The starting design was a 123-residue nanobody set against a largely helical face of a bacterial plasmid maintenance system antidote-like protein. All structures here were computed, and every verdict on binding is a prediction drawn from them, with nothing measured.

Target: MESADLIPPVHPGEILKEEFLKELGLSHHSLAQSLGVAQRRVDEILEGRSDVDADMALRLARFFGMSPEFWMGIQNHYDLDTAEQKFRSELEAITPLAAPH

Starting design: QVQLVESGGGLVQPGGSLRLSCAASGRTEDIRYMNWVRQPPGKGLEWVSGIIAKYGLPVYADSVEGRFTIIRDNDKKMVYLQMTSLKTEDTAVYYCAKDPLPFIPGRIGFVSEGQGTQVTVSS

Co-folded model of the target and the binder:
Amino acid sequence: MESADLIPPVHPGEILKEEFLKELGLSHHSLAQSLGVAQRRVDEILEGRSDVDADMALRLARFFGMSPEFWMGIQNHYDLDTAEQKFRSELEAITPLAAPH
Amino acid sequence: QVQLVESGGGLVQPGGSLRLSCAASGRTEDIRYMNWVRQPPGKGLEWVSGIIAKYGLPVYADSVEGRFTIIRDNDKKMVYLQMTSLKTEDTAVYYCAKDPLPFIPGRIGFVSEGQGTQVTVSS
Repeated sequence: MESADLIPPVHPGEILKEEFLKELGLSHHSLAQSLGVAQRRVDEILEGRSDVDADMALRLARFFGMSPEFWMGIQNHYDLDTAEQKFRSELEAITPLAAPH
Repeated sequence: QVQLVESGGGLVQPGGSLRLSCAASGRTEDIRYMNWVRQPPGKGLEWVSGIIAKYGLPVYADSVEGRFTIIRDNDKKMVYLQMTSLKTEDTAVYYCAKDPLPFIPGRIGFVSEGQGTQVTVSS
């Protein structure tokens, strides 16, 4: 049994909400003001309805003092896990070009 | 309050492997996120990898993806960085840091608290 069934997909908005905003006591409004973006843009990410794109990753990284690759990595992991779950049968139908070594 | 102690650094040839350790002590139940960051000679801090405790979710910088693996051992209060296929560019002092906020200048507990562990990759 592969380890893929161990961790459900985690949206970057959940990480932002649970590990950053709750921990720091920051409101959605305060975050949006600090990032220089419309509050709706922040709300959509926190609710899991929008991706963290490169622009937002750079803003979050600048504000929180960390690498934008942190945010892009979480988004990438979420996208791959979600797509794998959604398209598993189609992906399994693809024959690899060469035998694995 | 949490104490973090790095170890496992050393001199290694290109292509070699090394495992760094980060031992956590004190109020470790408050740790939600652990990182590895590094400081190459004459450069600023560069984030390498992190693991989010609640989800067991590892994340990596592009420069180390596929070569480094972050591992958390909750029972031993340890976080490891397993490094393989090492390059001269990986030469740096490596620090571990708790929580996603170790990089915010001027914030409480922002800066790495340990002395780090030196990794030197040289022929």

Residues are numbered sequentially along each chain, not by an antibody scheme. The binder's Y33, W47 and V59 gathered around target F70, with W47 also touching S67. Binder Y55 lay against target V10, E14 and I15 and hydrogen-bonded to E14, while binder I52 covered target I15 and E19, and binder L57 met target I74 and H77. From the binder's long third loop, L101 reached target F20 and L24, and F103 rested on target M66. Among the charged groups, binder R32 formed salt bridges with target E19 and E23, and binder D62 sat close to the like-charged target E69.

Trial 1 made the mutations I52S+Y55M+L57Q, and the binder's predicted hold on the target loosened. The original residues had covered a mostly nonpolar stretch of the target that included V10, I15 and I74. The variant could not be placed reliably, so its contacts were unknown. Serine and glutamine probably suited that surface poorly, and methionine lacked the hydroxyl that tyrosine could offer target E14.

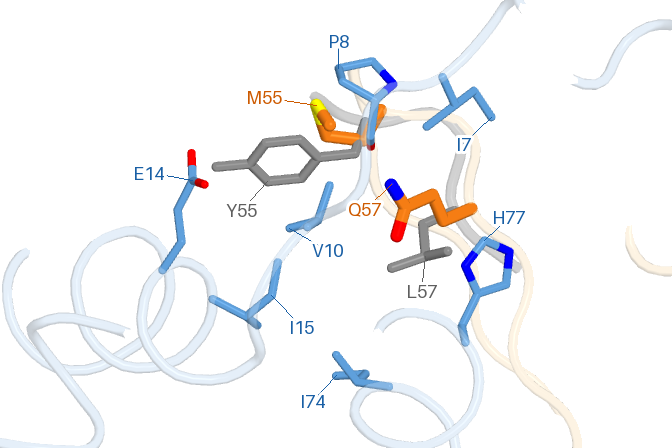
Y55M+L57Q overlaid on the earlier pose near target V10, E14, I15, I74 and H77, with old side chains gray, new ones orange and target residues blue. Throughout, dashed lines are the polar contacts of just the one model drawn; the text follows the consensus of the predictions, so the two can differ.

When I52K+K54R+R107I went into the binder in trial 2, predicted affinity fell. Binder K54 had only grazed target E14, E18 and E19, and binder R107 had only grazed target L24. No dependable pose emerged. Position 52 was a likely suspect, since a charge replaced a branched hydrocarbon next to target I15, but that mutation was not tested alone.

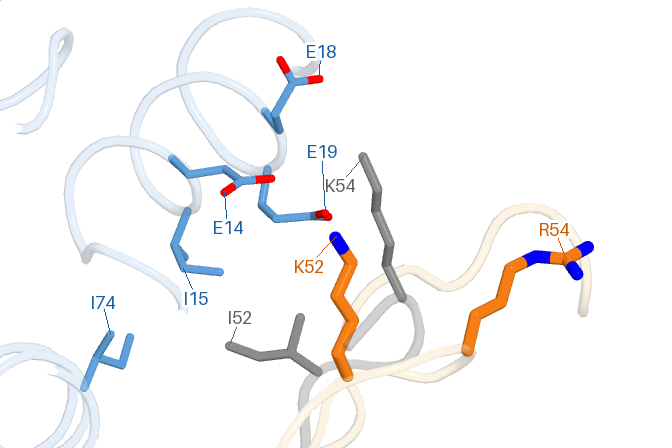
I52K+K54R overlaid on the earlier pose, beside target E14, I15, E18, E19 and I74.

Trial 3 introduced Y55L+L101G+F103T, and the computed verdict was that it destabilized binding. All three side chains shrank, at sites that had touched the target around I15, F20 and M66 respectively. The variant had no trustworthy placement. Removing nonpolar bulk from several patches at once plausibly left too little to seat the binder.

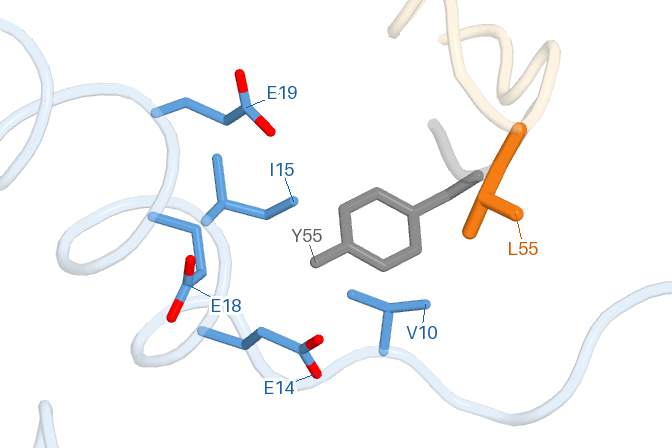
Y55L superimposed on the earlier pose, with target V10, E14, I15, E18 and E19.

After R32N+Y55I in trial 4, the binder was predicted to hold the target more loosely than the current lead, still the starting design. Neutral asparagine could not reproduce arginine's salt bridges to target E19 and E23, and isoleucine's side chain could not hydrogen-bond to target E14. Either loss might have mattered, though the new pose was too uncertain to tell.

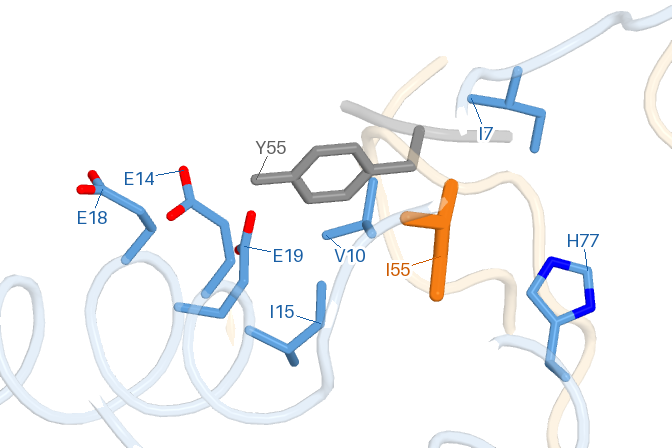
Y55I among target residues including V10, E14, I15 and E19.

Trial 5, Y55P+R107T, was marked in the modelling as probably a worse binder. Proline removed the aromatic ring that had lain on target V10 and I15, and it may also have constrained the loop's backbone. Binder R107 had little contact with target L24 to give up. Without a reliable pose, this reading rested on chemistry alone.

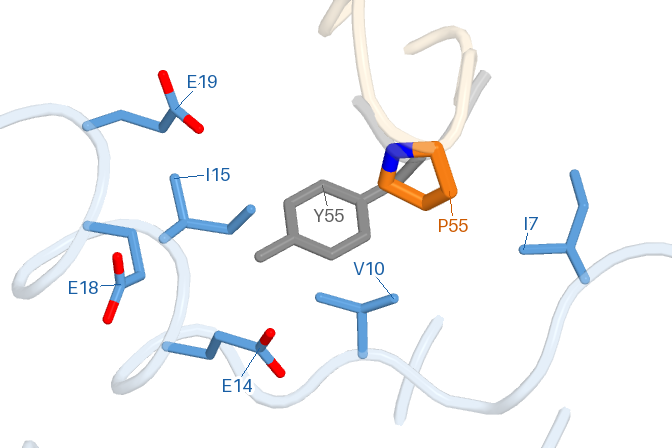
Y55P laid over the earlier pose, near target I7, V10, E14 and I15.

In trial 6, R32H+Y33M probably left the nanobody binding about as tightly as before, by the prediction. Binder H32 touched target E19 and E23 and made hydrogen bonds where arginine had made salt bridges. Binder M33 kept the contact with target F70 and added F20. Both substitutions may have been tolerated, or their effects may have cancelled. Neither was carried forward.

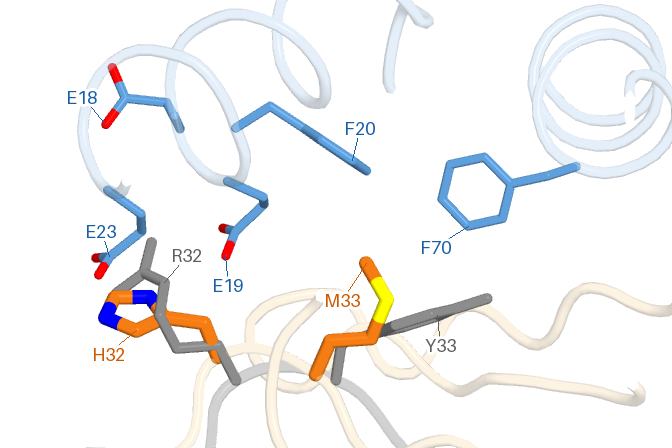
R32H+Y33M with target E18, E19, F20, E23 and F70.

With Y55M+F103I in trial 7, the modelled grip on the target slackened. Two aromatic rings were exchanged for smaller nonpolar side chains, one beside target V10, E14 and I15 and the other on target M66. The binder found no convincing position, which suggested that nonpolar character alone was not enough at one or both sites.

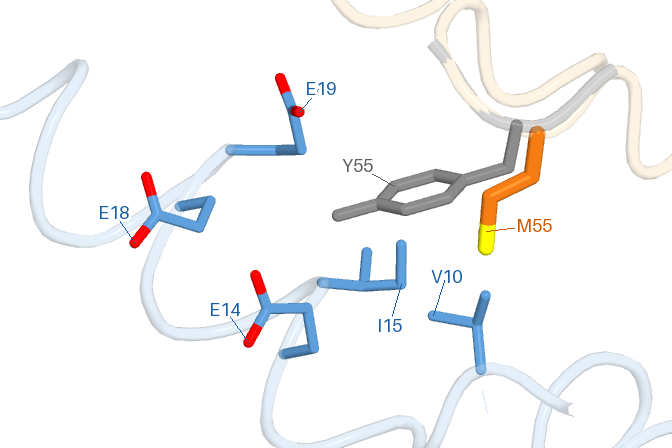
Y55M beside target V10, E14, I15, E18 and E19.

Putting Y55R+P100W into the binder in trial 8 lowered its expected affinity. Arginine could in principle pair with target E14, but it was a poor chemical match for the neighbouring V10 and I15. Binder P100 had only brushed target E19, and tryptophan added considerable bulk there. The pose was unresolved, so neither explanation could be checked.

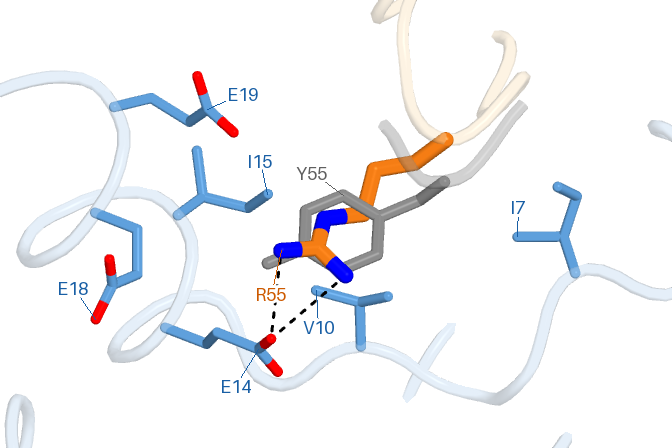
Y55R near target I7, V10, E14, I15, E18 and E19.

Trial 9 combined Y33I+P102F+F103L, and the computed verdict was strongly stabilizing for binding. Binder I33 touched target F20 as well as F70, and binder V59 gained a contact with target G73. Binder F102 and L103 only skimmed target G65, and position 103 gave up target M66. A compact, branched residue may have fitted well against the two target phenylalanines, but M33 had reached both without a net gain, so the contacts did not fully explain the result. This variant became the current lead.

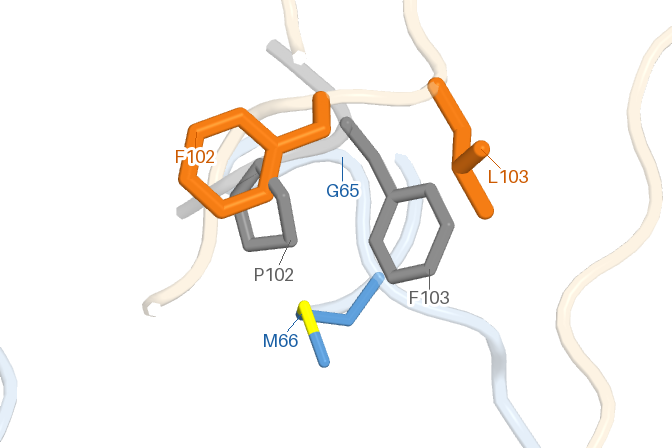
P102F+F103L next to target G65 and M66.

After Y55R+P58H in trial 10, the binder was modelled as holding on far more loosely than the current lead. Binder R55 made only a glancing contact with target I7, abandoning tyrosine's packing on V10, E14 and I15 and its hydrogen bond. Binder H58 scarcely reached target H77, to which P58 had made a backbone hydrogen bond. Both losses probably contributed.

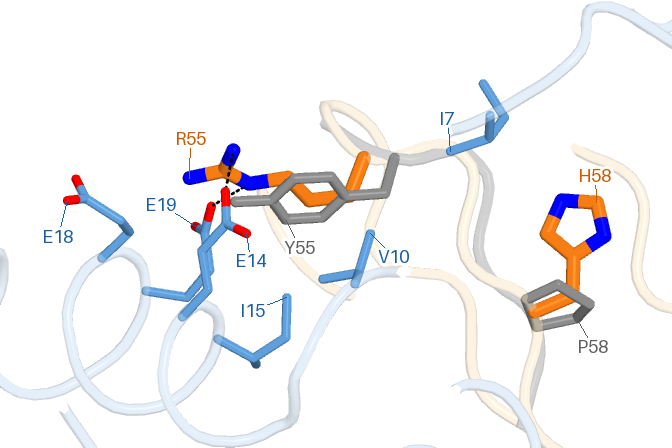
Y55R+P58H, shown with target I7, V10, E14 and I15.

Trial 11, K54R+P100E, came out of the prediction as probably a better binder. Binder R54 formed a salt bridge with target E19, which lysine had hardly touched, while binder R32 lost its own bridge to that residue. In the current lead, binder P100 had rested on target F20 and M66, whereas E100 lay against F20 and L24, presumably through the hydrocarbon part of its side chain. Arginine's longer reach may have helped, although the mutations were not separated. Both were carried forward.

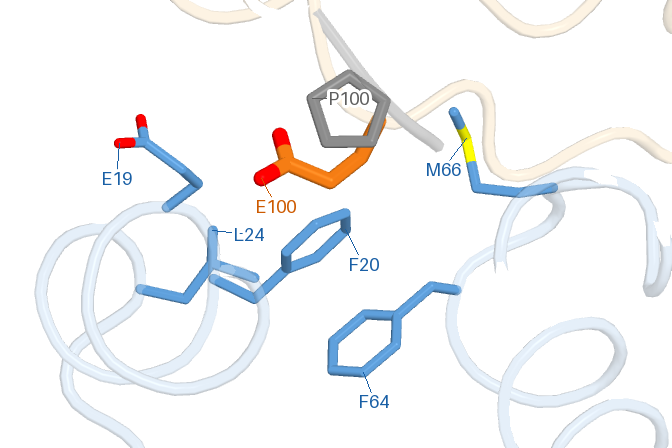
P100E with target E19, F20, L24, F64 and M66.

In trial 12, P58S+I104L was predicted to leave the nanobody binding more tightly. Binder S58 kept the backbone hydrogen bond to target H77, and neither residue at binder position 104 had a steady contact with the target. The contacts at the mutated sites therefore did not explain the gain, though releasing proline's restraint may have let the backbone settle. Both mutations joined the current lead.

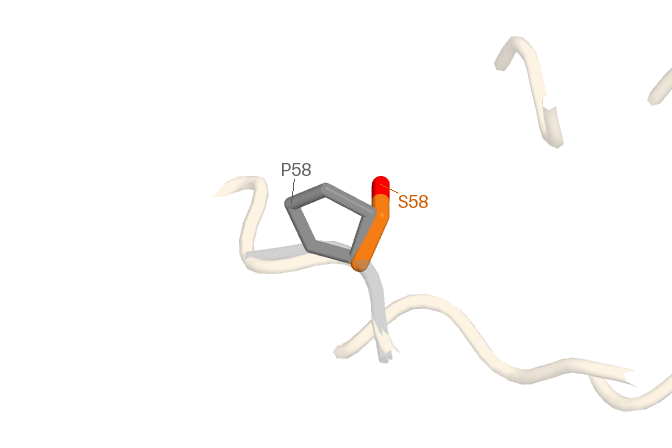
P58S, with no target residue near enough to be drawn.

With S58P+E100P+L103F in trial 13, which restored three starting residues, the predicted hold loosened sharply. Binder P100 touched target E19 and F20 in place of L24, and binder F103 regained target M66, but the pose shifted. Position 58 lost its hydrogen bond to target H77, binder I33 and N35 came off M66, and binder D62 lost a backbone hydrogen bond to target E69. The recovered loop contacts apparently could not make up for the disturbance elsewhere.

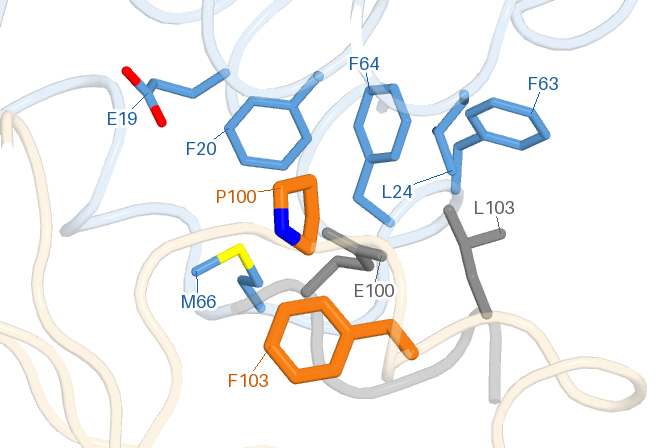
E100P+L103F among target E19, F20, L24, F63, F64 and M66.

When trial 14 brought in I33R+Y55F+S58M, computed affinity dropped steeply. Binder I33 had nestled against target F20, M66 and F70, whereas R33 paired with target E19 and E23. Binder F55 preserved the ring's packing without the hydrogen bond to target E14, and binder M58 lost the bond to target H77. As the pose moved, binder R32 gained a salt bridge to E23, but binder R54 lost its bridge to E19. The new charge pairs seemed a poor exchange for the lost packing and hydrogen bonds.

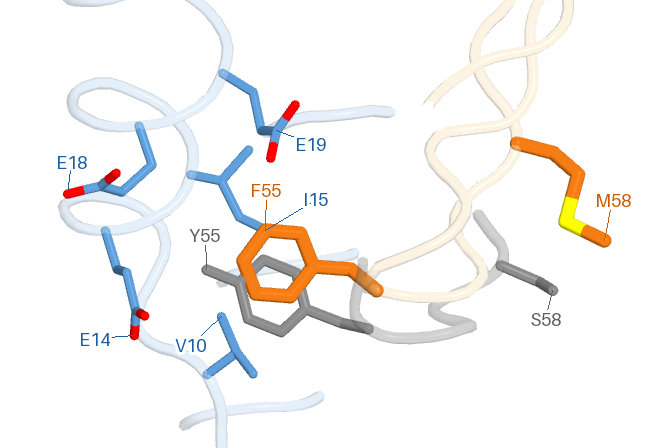
Y55F+S58M, shown with target V10, E14, I15, E18 and E19.

Trial 15 tested I33R+E100Y+F102P, which was computed to be strongly destabilizing for binding. Binder R33 again left the nonpolar cluster for target E19 and E23. Binder Y100 touched target M66 instead of L24, and binder P102 only brushed target F63 and F64. Although binder R54 gained a salt bridge to target E18, binder R32 lost its hydrogen bond to the E19 backbone and binder N35 lost M66. Two large declines sharing I33R pointed to that mutation without isolating it.

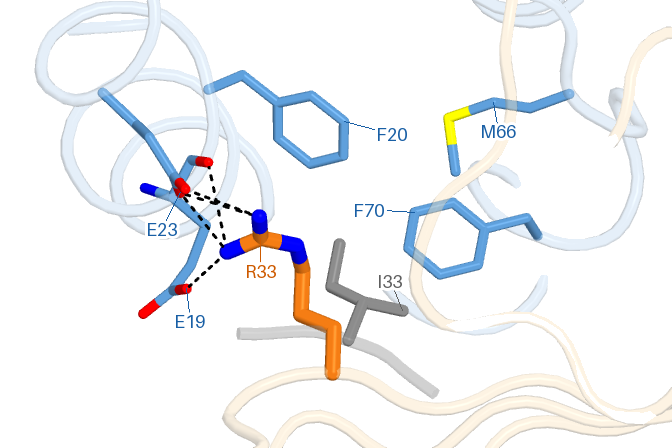
I33R with target E19, F20, E23, M66 and F70.

After R54G+L103I in trial 16, the binder was expected to hold on far more loosely than the current lead. Glycine deleted the side chain that had lain against target E19 and paired with its charge, and it may have made the loop floppier. Binder L103 had no steady target contact, so R54G was the likelier cause, though the variant yielded no credible pose to confirm it.

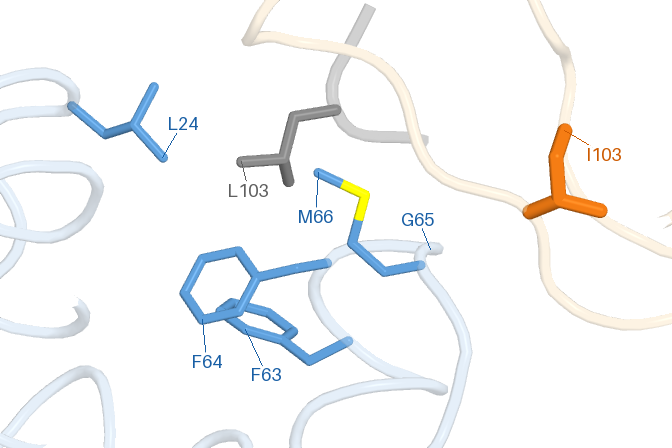
L103I overlaid on the earlier pose, near target L24, F63, F64, G65 and M66.

The best design overall came from trial 12 and carried Y33I+K54R+P58S+P100E+P102F+F103L+I104L. It was predicted to bind far better than the starting design, with moderate confidence in the modelled interface.

Final design: QVQLVESGGGLVQPGGSLRLSCAASGRTEDIRIMNWVRQPPGKGLEWVSGIIARYGLSVYADSVEGRFTIIRDNDKKMVYLQMTSLKTEDTAVYYCAKDELFLLPGRIGFVSEGQGTQVTVSS

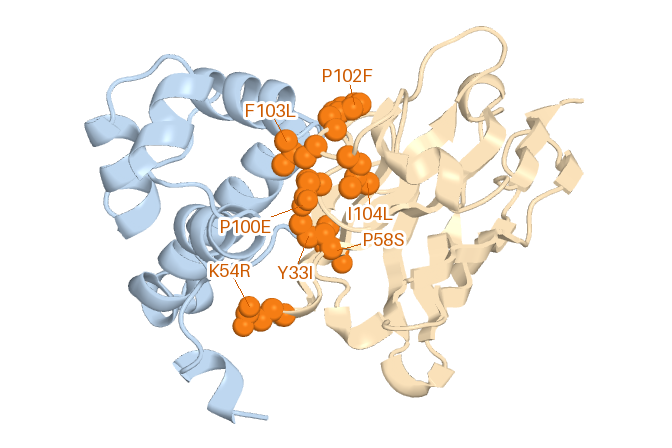
The whole final complex, with the target pale blue, the binder pale orange and side chains that differ from the start as orange spheres.

The predictions favored a binder that covered the target's nonpolar F20, M66, F70 and I74, using a compact hydrophobic residue at position 33 supported by N35, W47, I52, L57 and V59. They favored tyrosine at binder position 55, offering a ring to target V10 and I15 and a hydroxyl to E14. Every variant that replaced it fared worse, although each also carried other mutations. Along the acidic edge, the preferred arrangement had binder R54 paired with target E19, and binder R32 bonded to the E19 backbone while lying against E23.

The favored design also kept a backbone hydrogen bond from binder S58 to target H77, placed binder E100 on target L24, and had binder L101 against target G65 and M66 with a backbone bond to F64. Binder positions 102 to 104 changed in improved variants but made no steady contacts, so their needs remained unclear. The predictions argued against charged or polar residues at binder positions 52 and 57, glycine at 54 and arginine at 33, all judged from combined mutations. Extra salt bridges to this acidic surface did not help when they came at the cost of nonpolar packing.